The starting design is a nanobody that sits across two helical stretches of its target, a TrmB N-terminal domain-containing transcription regulator from Candidatus Diapherotrites.

Target sequence: MNSSTLSQKEQDIFALILESWPTSAVEIAEHFGEDLSSRESKKKASTKYSYYLQKLVEKHLLMSKRVGNALIVWPVRAEKLRTIHNILENEVQ

Starting nanobody: EVQLQASGGGFVQPGGSLRLSCAASGATSNTVFMGWFRQAPGKEREFVSAIGARRPDRHYYADSVKGRFTISRDNSKNTVYLQMNSLRAEDTATYYCAWLVLLSSGDLEGYWGQGTQVTVSS

Structure prediction before any mutation:
Amino acid sequence: MNSSTLSQKEQDIFALILESWPTSAVEIAEHFGEDLSSRESKKKASTKYSYYLQKLVEKHLLMSKRVGNALIVWPVRAEKLRTIHNILENEVQ
Amino acid sequence: EVQLQASGGGFVQPGGSLRLSCAASGATSNTVFMGWFRQAPGKEREFVSAIGARRPDRHYYADSVKGRFTISRDNSKNTVYLQMNSLRAEDTATYYCAWLVLLSSGDLEGYWGQGTQVTVSS
């Protein structure tokens, strides 16, 4: 219970993913304004955000798959989230 | 603890327009989606439209309102809008705004406004 509480950074990242999936660590880093101007800065940003994505996977909130060099993530409950009205109907009780 | 106040409903003739507003107060920092549903007497509540809190290109519409309704938001005012054009008798309903918020547990919680009546009649 307390071990499943998300840090503020985890909450920020997960909320972003819930709006639009599938996505990747680099796309998330771009949203948060990380430097992506070089291969080196992209790698640093990707490593930083992959850490948070792995934490969310460990908490059973995200699924992940490696496609080439990219880690692609989506919510565990993606089938229920495919239509926005299902999200709102299921959670507004 | 999110409180929603919907407004902007009214009586309008077919072909007319109305703009609904939904203002939120309280703990809205982790909002994911904001949207509108409607319910006519004797019918089930149905989805109308939704927009993402962070990505404005993440907006959705029920097929029955596409091309006539436009959802928008002003995050500085914690407010979502629904511009309703080319209104028809079948749009008559109570319109409810809803906000979907991410909790620190990772659960999603939804909040409803009390609704605003839209009546389209000649």

Numbering is sequential along each chain, with no antibody scheme. The binder's Phe33, Phe37, Phe47 and Leu100 cover a largely hydrophobic patch around target Ile84, Ile87 and Leu88. CDR2 gathers around target Glu19, which forms a salt bridge with binder Arg54, while CDR3 reaches target Leu6 and Phe14.

Every structure and outcome here is a computer prediction, not a measurement. Each trial makes replacements in the incumbent, the best binder so far, and is compared with it.

## Trial 1

What does F33V + L103G + D107R do to the starting design?

Result: Predicted affinity increases, and this variant becomes the incumbent. Binder Val33 gives up the old ring's contact with target Glu19, keeps Ile84 and Ile87, and adds Leu88, so a compact aliphatic group may suit this patch. In CDR3, Gly103 only grazes the target and Arg107 makes no lasting contact. The gain cannot be assigned to any one replacement.

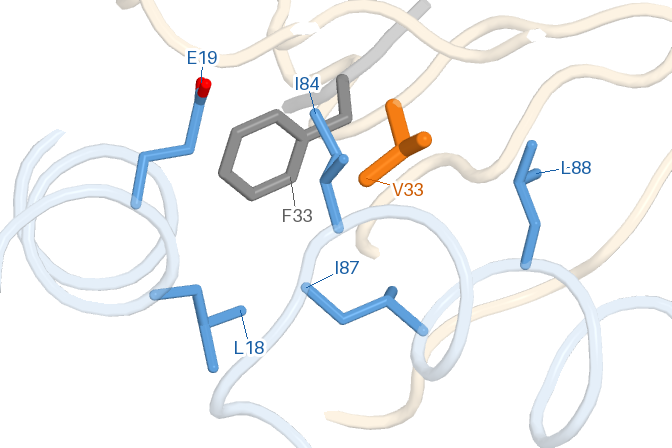
F33V beside target Glu19, Ile84, Ile87 and Leu88, with the old side chain gray, the new one orange and target residues blue. Only one of the repeated predictions is pictured each time, with dashes for its possible hydrogen bonds; the description keeps to bonds found in a majority of the models.

## Trial 2

How does A50M + I51W fare in CDR2?

Result: It comes out far behind in the prediction. Binder Ala50 rests against target Ile84 in the incumbent, and Ile51 just brushes it. The variant cannot be placed reliably on the target. Crowding by the larger side chains is plausible, but only an inference.

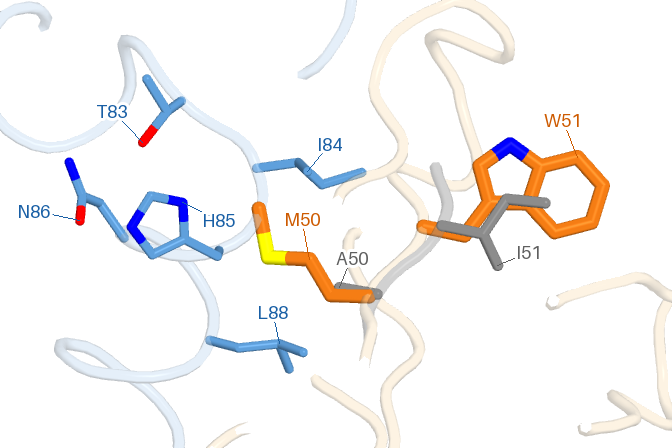
A50M + I51W laid onto the incumbent's pose, near target Ile84, His85 and Leu88.

## Trial 3

What follows from V33T + R54Y + S104V?

Result: Predicted affinity decreases sharply. Binder Thr33 brings a hydroxyl to the hydrophobic patch and loses target Ile87. Tyr54 keeps the backbone hydrogen bond to target Glu19 but, being uncharged, loses the salt bridge. Either loss could outweigh the new contact between binder Val104 and target Gln11.

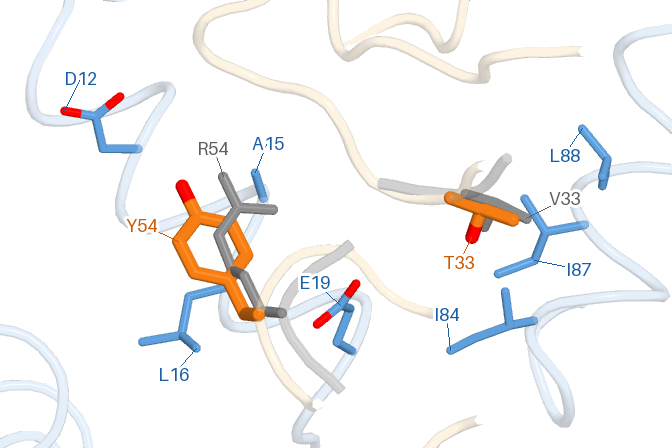
V33T + R54Y with target Leu16, Glu19, Ile84, Ile87 and Leu88.

## Trial 4

Where does T31K + A53R + G106Y leave the design?

Result: Far behind the incumbent in the prediction. Beforehand, binder Ala53 hydrogen-bonds through its backbone to target Glu19, binder Thr31 skims the same residue, and Gly106 lies close to target Leu6, Phe14 and Leu61. Afterwards there is no dependable pose. Positive charges could complement Glu19, but these larger residues may not all fit.

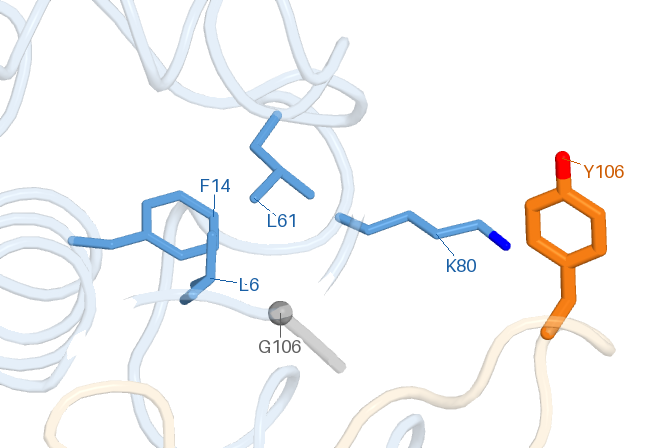
G106Y laid onto the incumbent's pose, near target Leu6, Phe14, Leu61 and Lys80.

## Trial 5

What is the effect of S105N in CDR3?

Result: Predicted affinity is about unchanged, so the incumbent stays. Binder Ser105 hardly reaches target Ser4, and Asn105 has no consistent partner. Exchanging small polar residues at this edge appears to matter little.

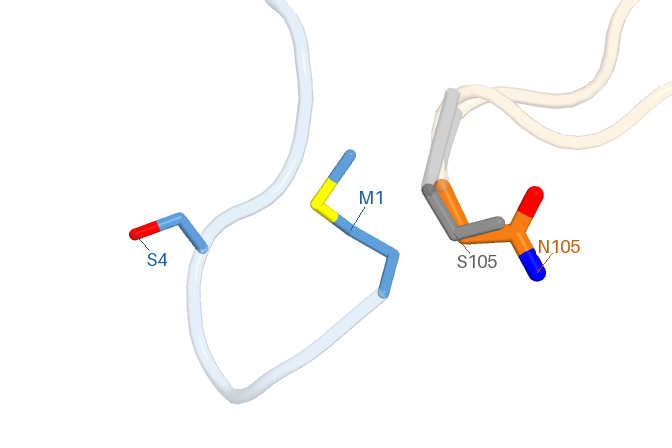
S105N near target Met1 and Ser4.

## Trial 6

How does N30A + L102V compare with the incumbent?

Result: It comes out ahead in the prediction, and both replacements are carried forward. Binder Ala30 still touches target Gln11 but drops the asparagine's contact with Ala15 and hydrogen bond to Asp12. Its neighbour Ser29 now hydrogen-bonds to target Gln8 and Asp12, perhaps because the loop settles differently. Binder Val102 retains the leucine's contacts with target Gln11, Phe14 and Ala15. The separate contributions are unknown.

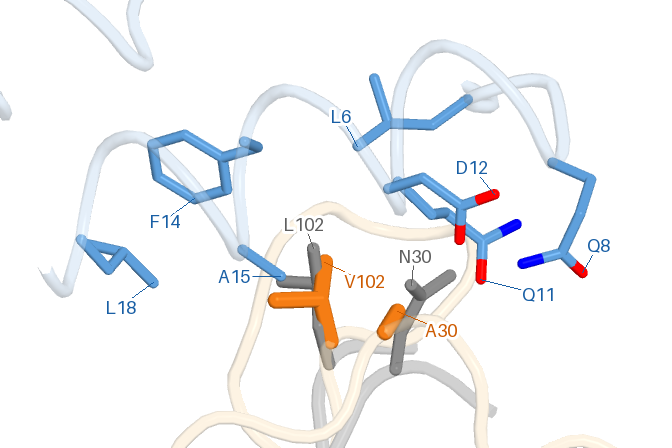
N30A + L102V with target Gln8, Gln11, Asp12, Phe14 and Ala15.

## Trial 7

What happens with A30D + R58K?

Result: There is a large decrease in predicted affinity. Binder Asp30 still meets target Gln11, but it puts a negative charge near target Asp12, which loses its hydrogen bond with binder Ser29. Repulsion may be responsible, although Lys58 also gives up most of the arginine's contact with target Ile84.

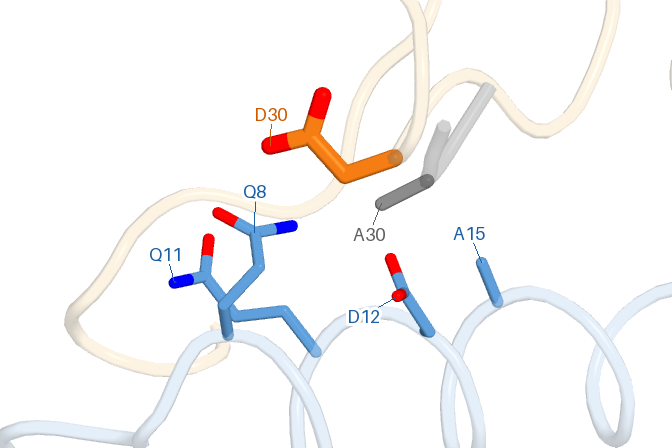
A30D beside target Gln8, Gln11, Asp12 and Ala15.

## Trial 8

How does the design respond to G52M + R54M?

Result: Predicted affinity decreases. Binder Met52 presses against target Glu19 and Ile84, which glycine only grazes. Met54 preserves the arginine's packing and backbone hydrogen bond, but not its salt bridge to target Glu19. As in trial 3, the missing charge is a possible cause that is not tested alone.

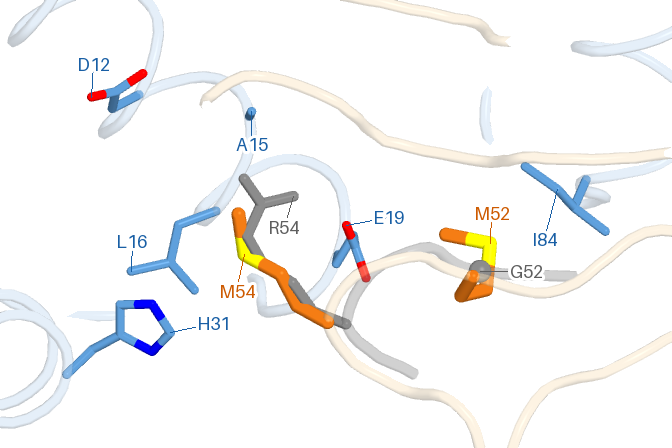
G52M + R54M with target Ala15, Leu16, Glu19 and Ile84.

## Trial 9

What does the charge reversal E109K do?

Result: The prediction is roughly level, and the incumbent is retained. Neither glutamate nor lysine at this CDR3 position holds a contact with the target, which probably explains the indifference.

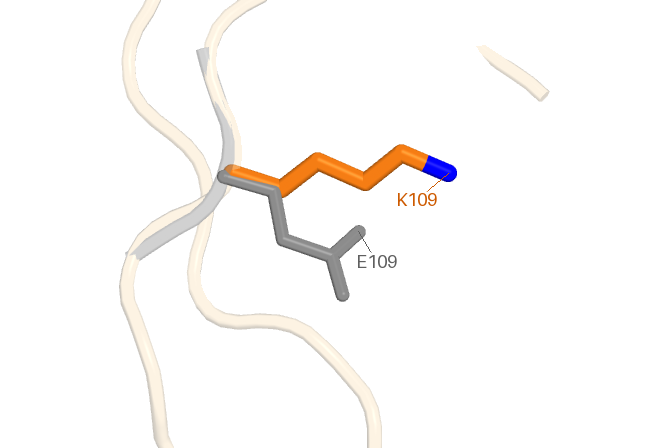
E109K, with no target residue close enough to be drawn.

## Trial 10

How does S105I + G106A fare in CDR3?

Result: The pair falls far behind in the prediction. In the incumbent, these positions lightly touch target Ser4, Leu6, Phe14 and Leu61, whereas the variant's placement is uncertain. Glycine may permit a turn that other residues strain, which would also fit trial 4, but an effect of binder Ile105 cannot be excluded.

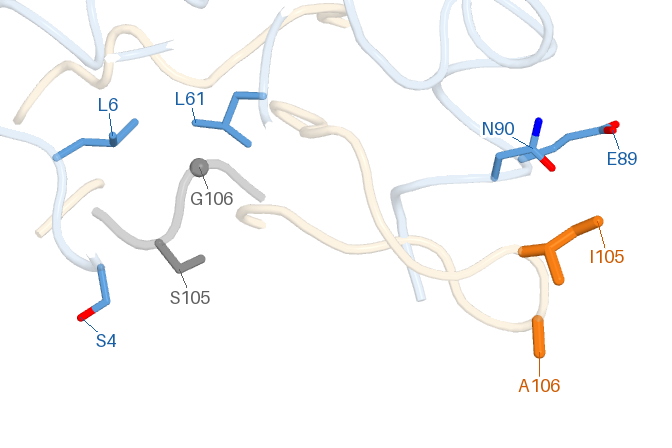
S105I + G106A laid onto the incumbent's pose, near target Ser4, Leu6 and Leu61.

## Trial 11

What comes of A30Y + V32N + A50L?

Result: Predicted affinity decreases greatly. The incumbent sets Ala30 against target Gln11, Val32 against target Ala15, Leu18 and Glu19, and Ala50 against target Leu88. No trustworthy pose emerges for the variant. Extra bulk in place of either alanine, or a polar amide in valine's largely hydrophobic site, might be the cause.

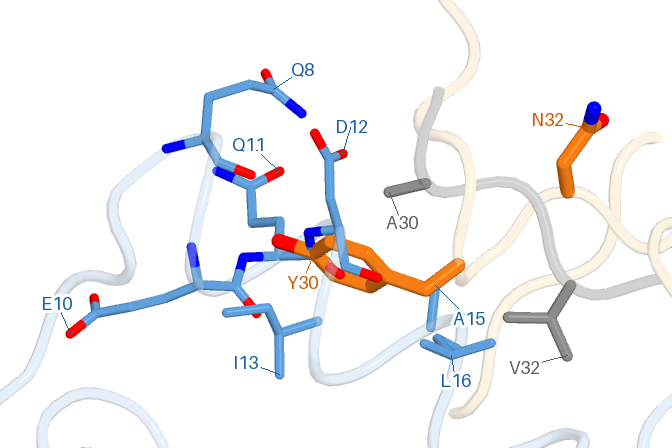
A30Y + V32N laid onto the incumbent's pose, near target Gln11, Asp12, Ala15 and Leu16.

## Trial 12

Where does S104D + L108N stand against the incumbent?

Result: It comes out far behind in the prediction. Binder Asp104 keeps the backbone-to-backbone hydrogen bond with target Leu6. Asn108 stays against target Glu91 but loses Leu18, suggesting a cost to removing that hydrophobic contact. The new charge at binder position 104 may also contribute.

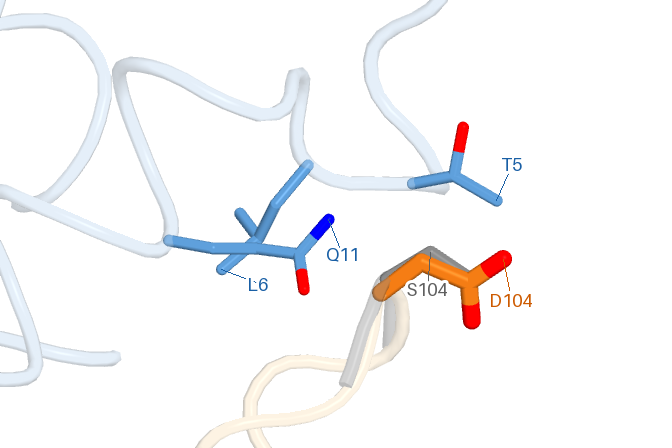
S104D beside target Thr5, Leu6 and Gln11.

## Trial 13

What does L108D do on its own?

Result: Predicted affinity decreases steeply. Binder Leu108 lies against target Leu18 and Glu91, and with aspartate there the complex has no reliable arrangement. This replacement alone accounts for the drop, plausibly by removing hydrophobic surface and setting one acidic group beside another.

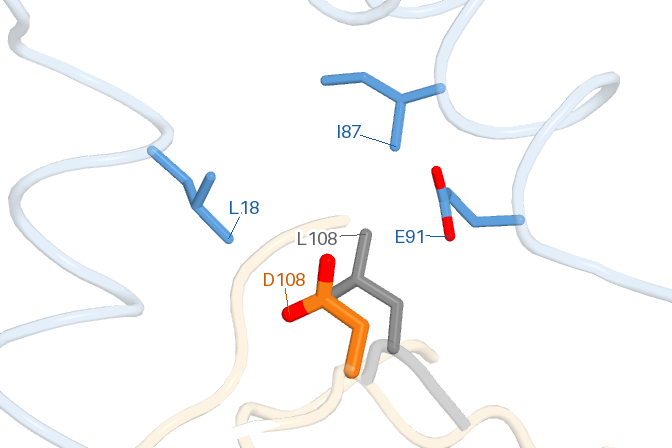
L108D laid onto the incumbent's pose, near target Leu18, Ile87 and Glu91.

## Trial 14

What is the effect of L100A in CDR3?

Result: Predicted affinity increases, making this the new incumbent. Binder Leu100 contacts target Ile87, Leu88, Glu91 and Val92, while alanine only skims that surface, so local contacts do not explain the gain. Elsewhere, binder Phe37 gains target Glu89, binder Ala50 shifts from target Leu88 to Ile84, and binder Leu108 replaces Trp112 against target Val92. The smaller side chain may let the surrounding interface fit better.

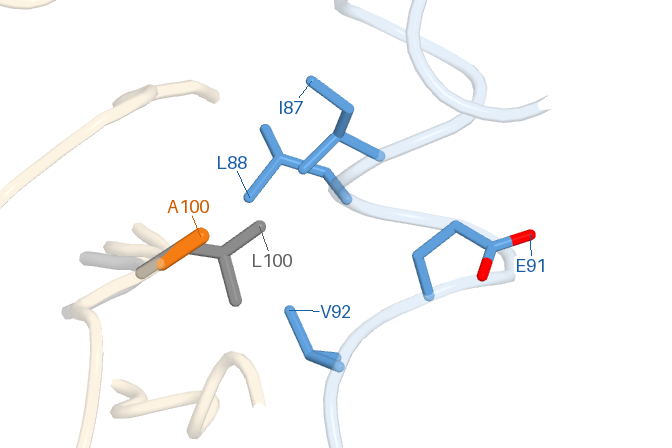
L100A facing target Ile87, Leu88, Glu91 and Val92.

## Trial 15

How does G52L + A100Q compare?

Result: The variant comes out behind in the prediction. Binder Leu52 now leans on target Glu19, and Gln100 meets target Ile87 and Leu88, hydrogen-bonding to the former's backbone. However, binder Arg58 and Leu108 lose their hydrogen bonds to the backbones of target Arg82 and Gln93, respectively. Filling space locally may disturb the fit elsewhere.

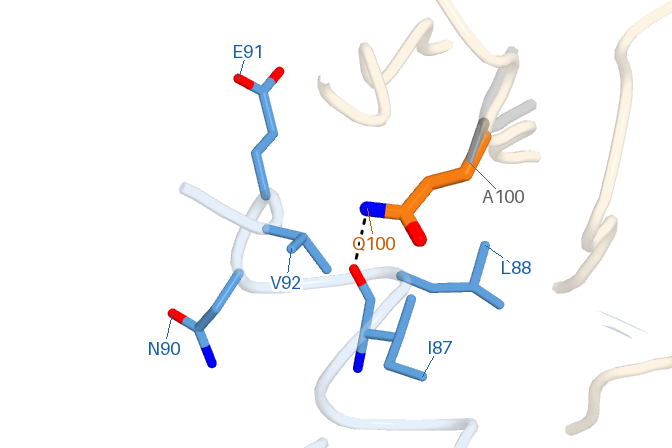
A100Q facing target Ile87, Leu88, Glu91 and Val92.

## Trial 16

What happens with A30I + G52P?

Result: Predicted affinity decreases by a wide margin. Binder Ile30 reaches target Asp12 as well as Gln11, but binder Ser29 loses its hydrogen bond to target Gln8. Pro52, like glycine, scarcely contacts the target, though its rigid ring could distort CDR2. Either replacement may be responsible.

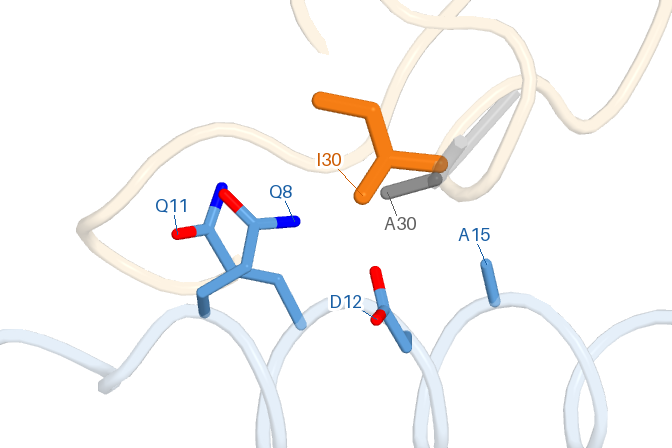
A30I beside target Gln8, Gln11, Asp12 and Ala15.

## Trial 17

What follows from R55N in CDR2?

Result: Predicted affinity holds about steady, and the incumbent stays. Binder Arg55 lies against target Glu19 and hydrogen-bonds to its backbone, whereas Asn55 merely brushes it. A new salt bridge from binder Arg58 to that glutamate may compensate.

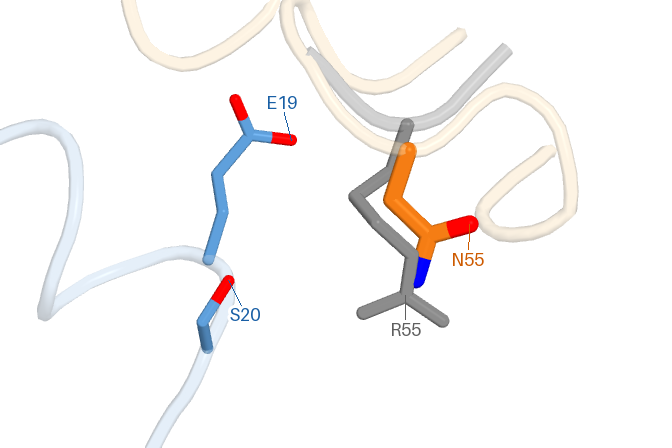
R55N near target Glu19 and Ser20.

## The best design

The best design comes from trial 14. It carries N30A + F33V + L100A + L102V + L103G + D107R and is far ahead of the start in predicted affinity, with a confidently modelled interface.

Final nanobody: EVQLQASGGGFVQPGGSLRLSCAASGATSATVVMGWFRQAPGKEREFVSAIGARRPDRHYYADSVKGRFTISRDNSKNTVYLQMNSLRAEDTATYYCAWAVVGSSGRLEGYWGQGTQVTVSS

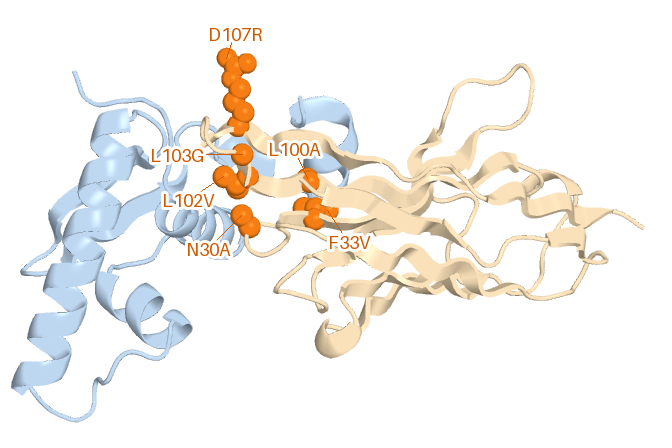
The whole final complex, with the target pale blue, the binder pale orange and side chains that differ from the start as orange spheres.

## What does this target want from a binder?

The predictions favor compact hydrophobic residues over target Ile84, Ile87 and Leu88, supplied by binder Val33 and Ala50 and flanked by the framework aromatics Phe37, Phe47 and Tyr60. Single replacements give the firmest lessons: alanine is preferred to leucine at binder position 100, and leucine is strongly preferred to aspartate at 108, where it meets target Leu18 and Val92.

On the other helical stretch, the favored design has Val32 and Val102 around target Ala15, a positively charged Arg54 paired with target Glu19, and a small Ala30 beside Ser29, which hydrogen-bonds to target Gln8 and Asp12. The backbones of binder Ser104 and Leu108 tie CDR3 to target Leu6 and Gln93.

The predictions disfavor variants that enlarge binder Ala30 or Ala50, make Val32 or Val33 polar, remove the charge of Arg54, or replace Gly52 or Gly106, although all of that evidence comes from combined replacements. Binder positions 55, 105 and 109 tolerate the single replacements tried. Against this target, a side chain that touches more surface does not necessarily raise predicted affinity.